User: The target is the DUF3293 domain-containing protein from an Opitutae bacterium.

Target sequence: MNREYFKTIFLIPKIPEFWPVEFAIITANNPMDVKLPDQENDLRNQKLFDKIRDKVFLNIVGSSPDRSHQEHSFALTCSIQEAIQIGEEFEQRAVFYVREGMLKLIECSSSKSQEMGSFEDRLLLG

Starting minibinder: SEVEKYRRELRAAIEEYAFFKEVNRDFNDGSLSEEQIKKNDKEYKSLIKYYKKKLKEAEKEEEEQ

This is the structural model for those sequences.
Amino acid sequence: MNREYFKTIFLIPKIPEFWPVEFAIITANNPMDVKLPDQENDLRNQKLFDKIRDKVFLNIVGSSPDRSHQEHSFALTCSIQEAIQIGEEFEQRAVFYVREGMLKLIECSSSKSQEMGSFEDRLLLG
Amino acid sequence: SEVEKYRRELRAAIEEYAFFKEVNRDFNDGSLSEEQIKKNDKEYKSLIKYYKKKLKEAEKEEEEQ
Repeated sequence: MNREYFKTIFLIPKIPEFWPVEFAIITANNPMDVKLPDQENDLRNQKLFDKIRDKVFLNIVGSSPDRSHQEHSFALTCSIQEAIQIGEEFEQRAVFYVREGMLKLIECSSSKSQEMGSFEDRLLLG
Repeated sequence: SEVEKYRRELRAAIEEYAFFKEVNRDFNDGSLSEEQIKKNDKEYKSLIKYYKKKLKEAEKEEEEQ
């Protein structure tokens, strides 16, 4: 797994007071870590939005620590199995999953997970 | 235990409902219709009421043992 995933911070313009016990953070950007033009990534994220429009979700940005690399993402209520299924559909190597405030990275192809510590510690205004 | 089970389920339902309400009130991210919002609201309230009842039943049963 690319080590840059483990450095990810999450940027949101307004921090909600309440988070569900379980949720995922998923993007359709840059399938299999292949960087695409912004217009193509926007189209891919539009398709993801259309798939999840009946769910409760927020817009959130997955970002490198220096904010030089950012991917528009969705924080959505779902089960871990649904998160993996969505990640696979949109050709993502991994998705982020949060349970009881603890963040982990889940590799979609294997369902293997790695703990990343507190979600709240990586959540910043932006 | 059944008490621990229903505590977890009740907490999850309450937190998901709180998130649902906050998202619809304060964020422009979702696309749920007014009809879907009303339906979801009723479902959350029913689920929370159900888990509150089950938790009270489980607590009484454990106390009697």

Every structure and binding outcome here is predicted, not measured. How does the binder fare with E15D and A18L?

Model: This variant is predicted to bind worse, so the starting design remains the template. Binder E15 and A18 originally rest against target V21 and F18, respectively. The variant cannot be placed reliably, leaving the responsible swap unclear.

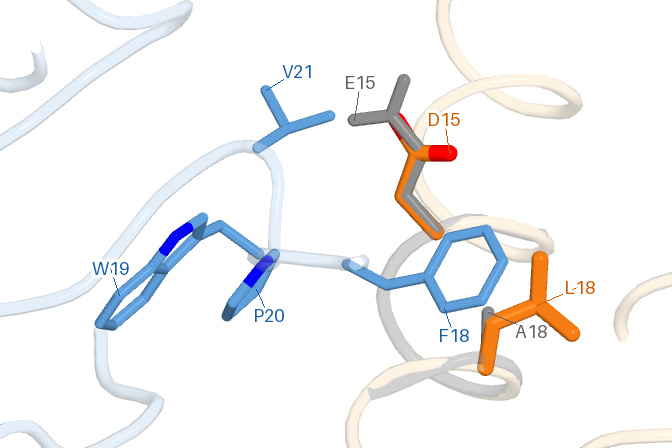
E15D and A18L overlaid on the template's pose near target F18 and V21, with old side chains gray, new ones orange and target residues blue. The close-ups each come from a single predicted structure, whose polar contacts are dashed; the discussion ignores those that don't recur across predictions.

User: What about D29E with S31A?

Model: The pair is predicted to be tolerated, without displacing the template. Binder D29 hydrogen-bonds to target N59, and binder S31 to the backbone of target R53. Neither replacement holds a steady contact, suggesting these bonds are dispensable here.

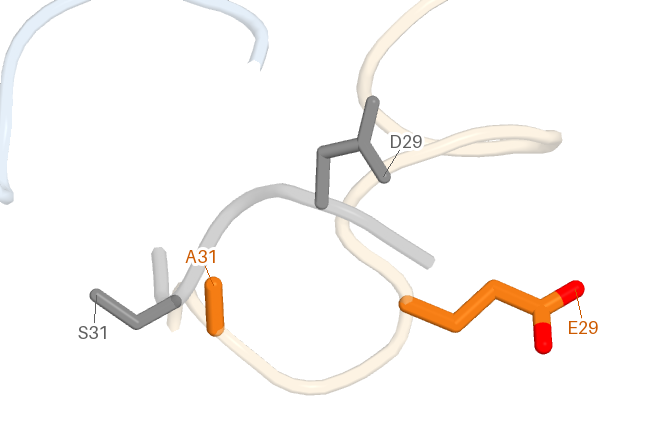
D29E and S31A, with the template overlaid on the new pose.

User: And D29E alone?

Model: Predicted binding is essentially unchanged, and the template stays. The longer glutamate gives up aspartate's contacts with target L58 and N59, and binder F19 leaves target F18, at no apparent cost.

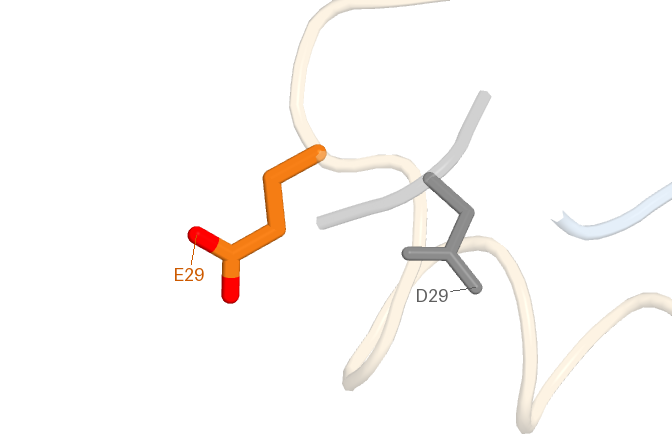
D29E, with the template overlaid on the new pose.

User: What do E2L, A12S and N40K do?

Model: The modelled interface improves, making this the template. Binder K40, on the second helix, hydrogen-bonds to the backbone of target D54, plausibly because lysine reaches farther than asparagine. Binder S12 still meets target V21, binder L2 has no lasting contact, and binder R11 gains a salt bridge to target E100. No single swap can be credited.

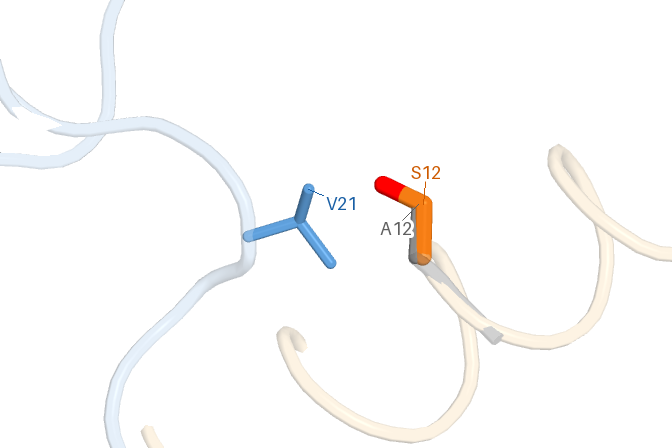
A12S beside target V21.

User: How does E22V fare?

Model: It is a predicted loss. Binder E22, on the first helix, lies against target P16, E17 and F18, hydrogen-bonding to the backbone of the latter two. Valine keeps only the packing against target F18. Its side chain cannot accept hydrogen bonds, which likely explains the loss.

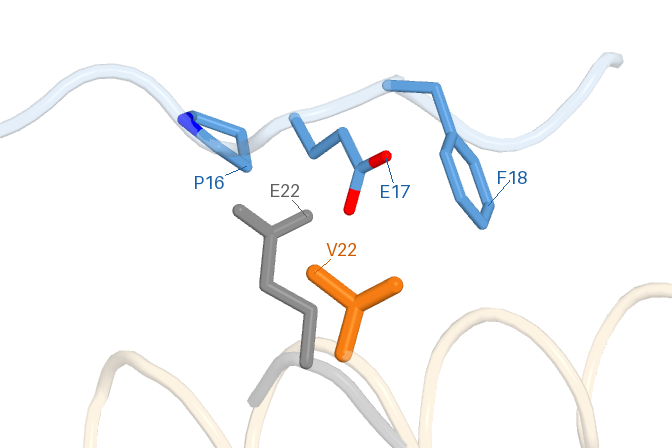
E22V beside target P16, E17 and F18.

User: And E15Y?

Model: This variant is predicted to bind better and becomes the template. Both glutamate and tyrosine touch target V21, but an aromatic ring probably suits that nonpolar side chain better than a charged group does.

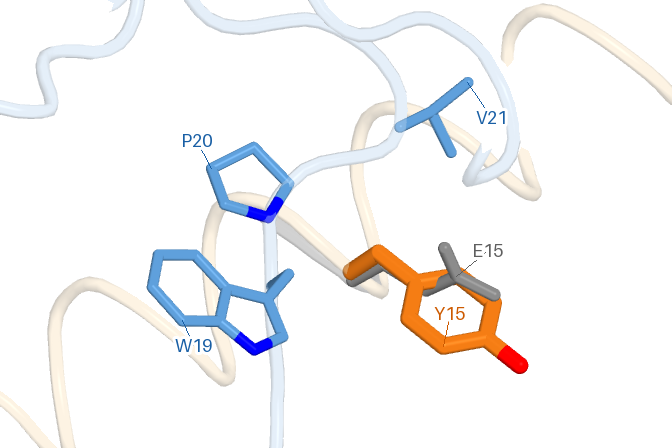
E15Y near target W19, P20 and V21.

User: What happens with D29W?

Model: The calculation disfavors it. This binder loop position trades target L58 and N59 for packing against target V56 and F57, with a hydrogen bond to the latter's backbone. Since D29E sheds the old contacts harmlessly, tryptophan's bulk may be the problem.

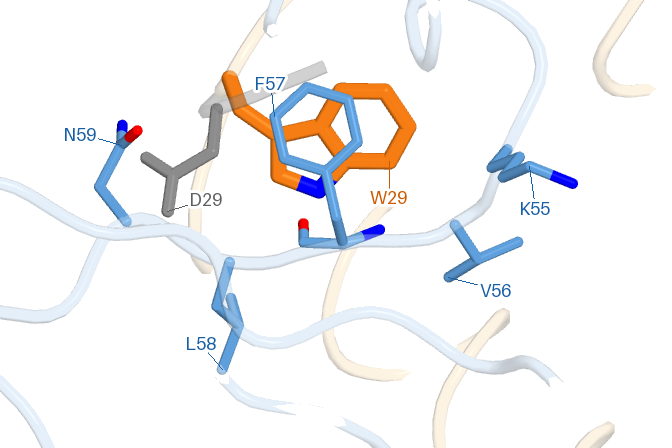
D29W alongside target V56, F57, L58 and N59.

User: What about F20H and D26K?

Model: They are predicted to be severely damaging, and no reliable pose emerges. In the template, binder F20 covers target V56, while binder D26 grazes target K14. Histidine is less hydrophobic and the lysines could repel each other, so either swap may contribute.

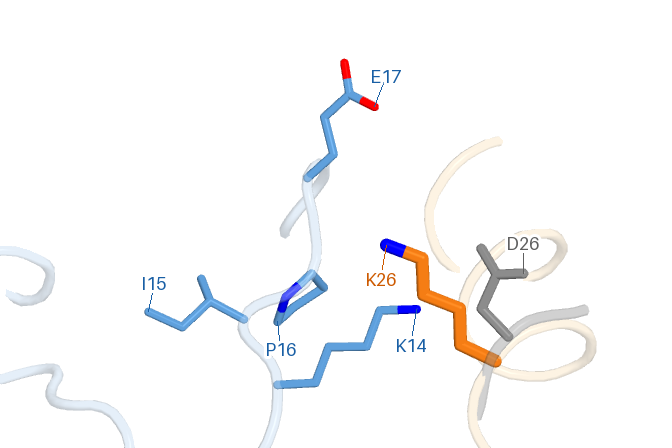
D26K overlaid on the template's pose near target K14 and P16.

User: And R11H with S31A?

Model: This is a predicted gain, and both swaps enter the template. Binder H11 still brushes target V21 but drops arginine's marginal contact with target E100. Binder A31 loses serine's bond to the target R53 backbone and nestles against target F49 and R53. A methyl group may suit that spot, though S31A brings no gain alongside D29E.

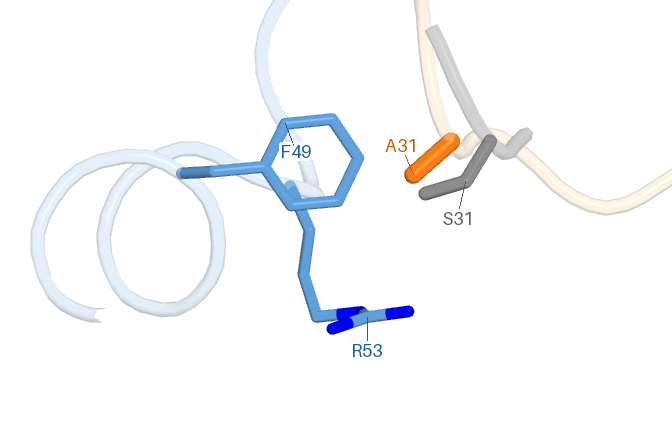
S31A beside target F49 and R53.

User: How do A18L and G30I fare?

Model: They are predicted to be advantageous and are carried forward. Leucine keeps alanine's contact with target F18. Where glycine only skims target F57, binder I30 packs against target V56 and F57, and binder K40 also reaches target V56. Burying more nonpolar surface probably helps, although neither swap is isolated.

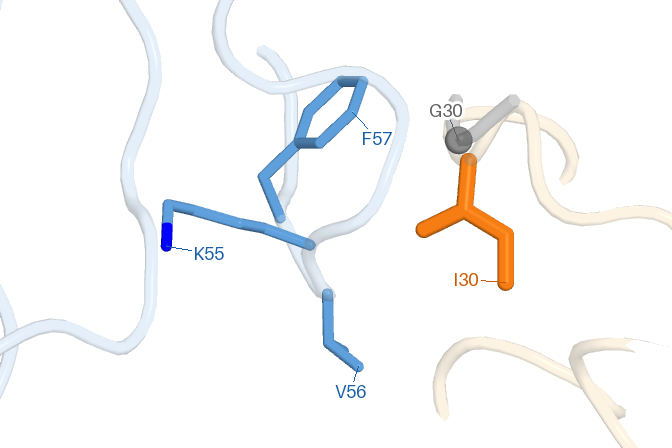
G30I beside target K55, V56 and F57.

User: What do H11D, F19M and L32F do?

Model: The modelled interface deteriorates sharply, with no dependable placement. Binder F19 normally sits among target W19, P20, V56, L58 and T77, whereas binder H11 grazes target V21 and binder L32 meets target D54. Losing the central ring is a plausible cause, but the other swaps may share the blame.

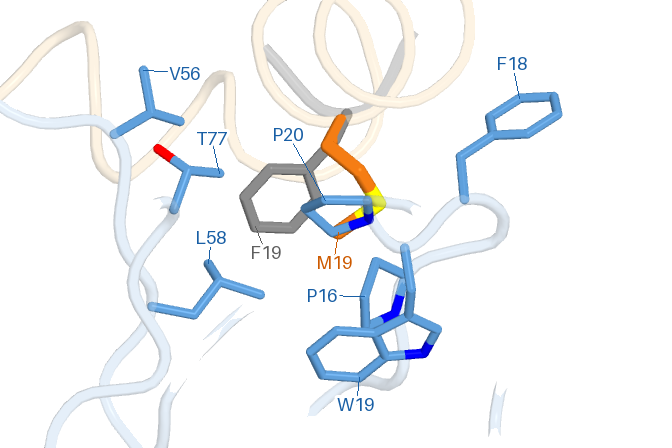
F19M overlaid on the template's pose among target W19, P20, V56, L58 and T77.

User: And E22A with D26Y?

Model: This variant is predicted to bind far worse. Alanine forfeits glutamate's hydrogen bonds to the backbone of target E17 and F18. Tyrosine merely brushes target K14, to which binder D26 makes a backbone hydrogen bond. Binder I30 also leaves target V56 and F57, suggesting the polar contacts help seat the neighboring loop.

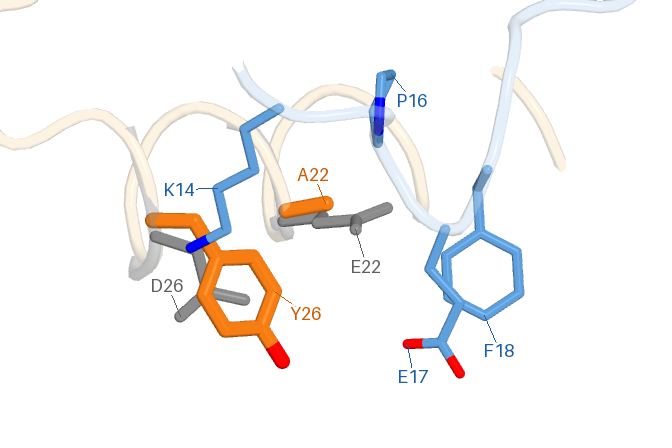
E22A and D26Y near target K14, P16, E17 and F18.

User: What about H11W?

Model: It brings a large predicted loss. Histidine lightly touches target V21, but tryptophan lands on target L58. Binder I30 loses target F57, and binder K40 loses its bond to target D54. The bulky ring may encourage a different, poorer placement.

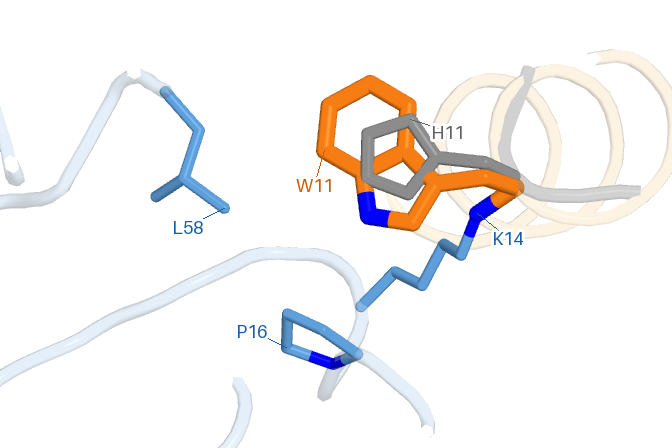
H11W near target K14, P16 and L58, with the template overlaid on the new pose.

User: How do F20W and F27W fare?

Model: They are strongly disfavored by the calculation. Binder W20 retains target V56, and binder W27 adds target I15 to phenylalanine's partners, target K14, P16 and L58. However, binder V23 loses target V56 and L58, and binder D26 loses its bond to target K14. The larger rings may prop their neighbors off the surface.

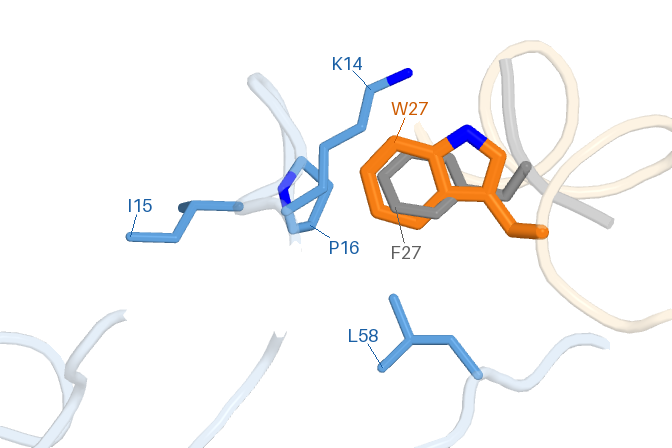
F27W among target K14, I15, P16 and L58.

User: And D26E with F27L?

Model: The modelled interface deteriorates. Binder E26 gives up aspartate's bond to target K14 and just reaches target N59. Binder L27 meets target V56 and F57 instead of K14, P16 and L58. The binder apparently shifts, though either swap could be responsible.

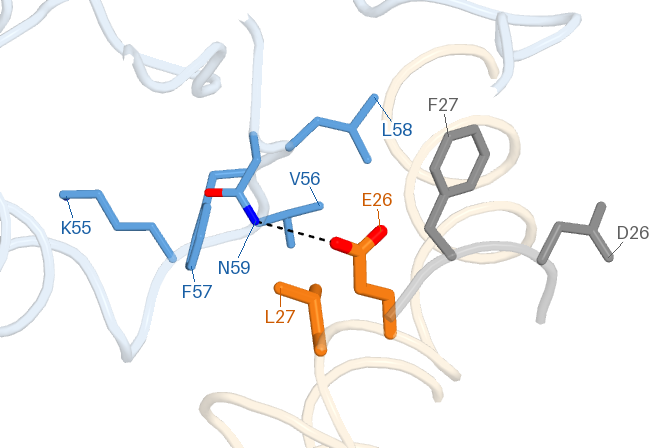
F27L and D26E near target V56, F57 and N59, with the template overlaid on the new pose.

User: What happens with E22D and L32M?

Model: The pair is predicted to be damaging. Binder D22 keeps the backbone bonds to target E17 and F18, but loses target P16 and sits near the negative charge of target E17, so the shorter acid may incur repulsion. Methionine touches target D54 as leucine does, while binder K40 loses its bond there.

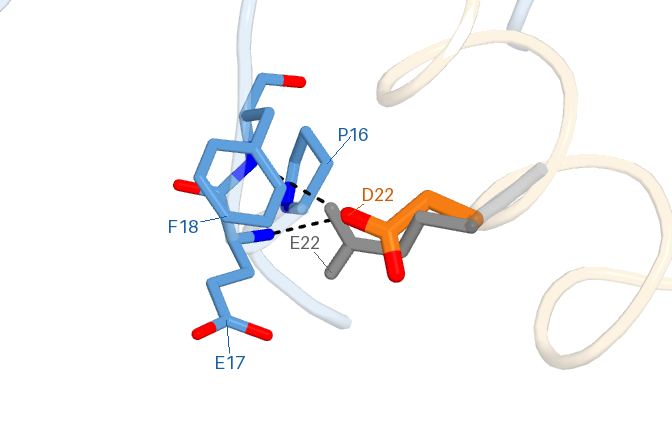
E22D beside target P16, E17 and F18.

User: What about L18V, F27W and Y44F?

Model: They are predicted to bind much worse, with no trustworthy pose. In the template, binder L18 meets target F18, binder F27 lies against target K14, P16 and L58, and binder Y44 skims target V56. F27W again accompanies a large loss, which is suggestive but does not isolate it.

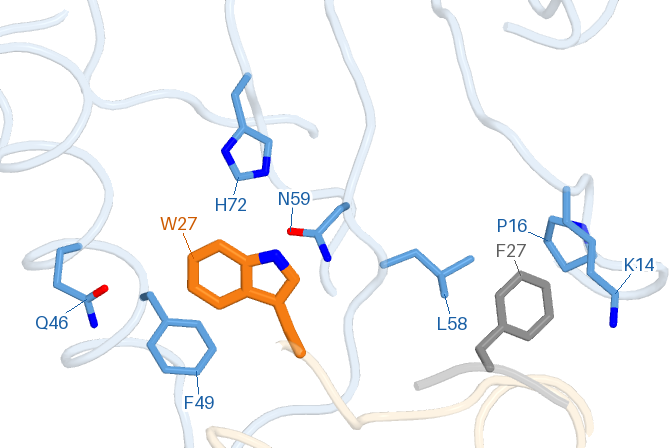
F27W overlaid on the template's pose near target K14, P16 and L58.

User: And L18Y?

Model: The predicted loss is large. Tyrosine still touches target F18, but binder D26 loses its bond to target K14, and binder I30 comes away from target V56 and F57. Unlike alanine or leucine, the ring may be too large to let the helix settle.

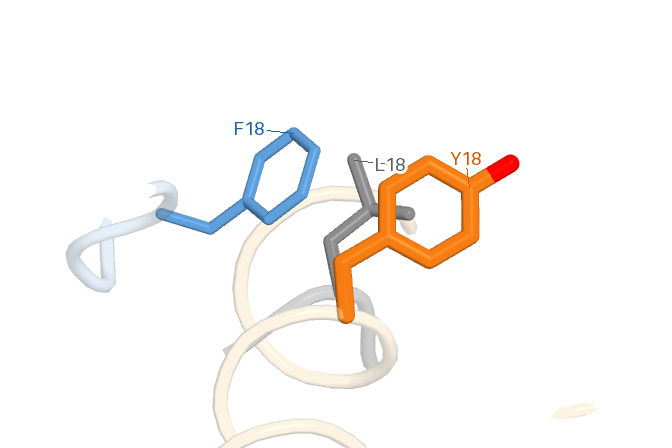
L18Y beside target F18.

User: How do V23Y and F27A fare?

Model: The calculation heavily disfavors them, and the binder's placement becomes uncertain. Binder V23 ordinarily fits against target V56 and L58, and binder F27 against target K14, P16 and L58. Tyrosine could crowd one site while alanine leaves the other underfilled.

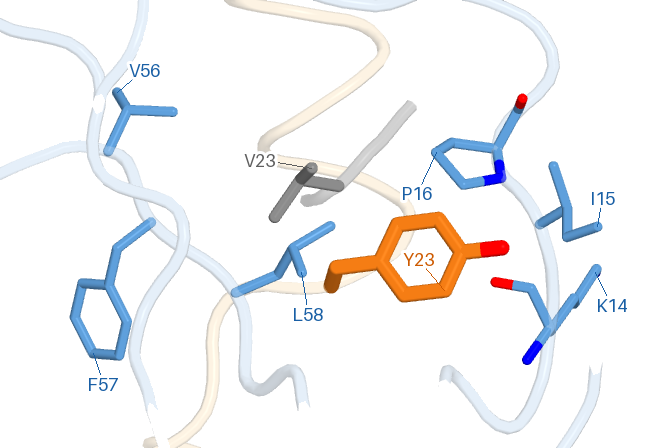
V23Y near target P16, V56 and L58.

User: Which design comes out best overall?

Model: The template carrying E2L, R11H, A12S, E15Y, A18L, G30I, S31A and N40K is predicted to bind far better than the start, with a confidently modelled interface.

Its sequence: SLVEKYRRELHSAIYEYLFFKEVNRDFNDIALSEEQIKKKDKEYKSLIKYYKKKLKEAEKEEEEQ

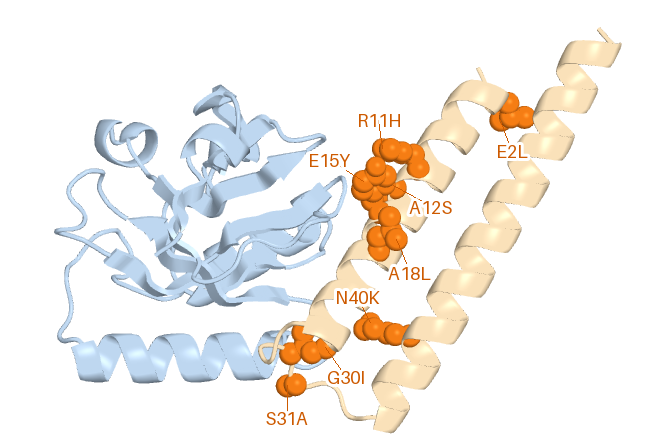
The whole final complex, with the target pale blue, the binder pale orange and side chains that differ from the start as orange spheres.

User: What does this target want from a binder?

Model: The predictions favor closely fitted hydrophobic side chains around target V56 and L58: phenylalanines at binder positions 19, 20 and 27, with a compact valine at 23. Around them, they favor binder Y15 near target V21 and, as parts of combined swaps, binder L18 on target F18, binder I30 on target V56 and F57, and binder A31 on target F49.

The preferred polar contacts are binder E22 with the backbone of target E17 and F18, binder D26 with target K14, and binder K40 with the backbone of target D54. The hydrogen bonds of binder D29 appear less important.

In the binder, the predictions argue against tryptophan at 11 or 29, tyrosine at 18 and valine at 22. Combined swaps also caution against shortening E22, replacing D26 or resizing the central hydrophobic residues, since a larger side chain can keep its own contacts while its neighbors lose theirs.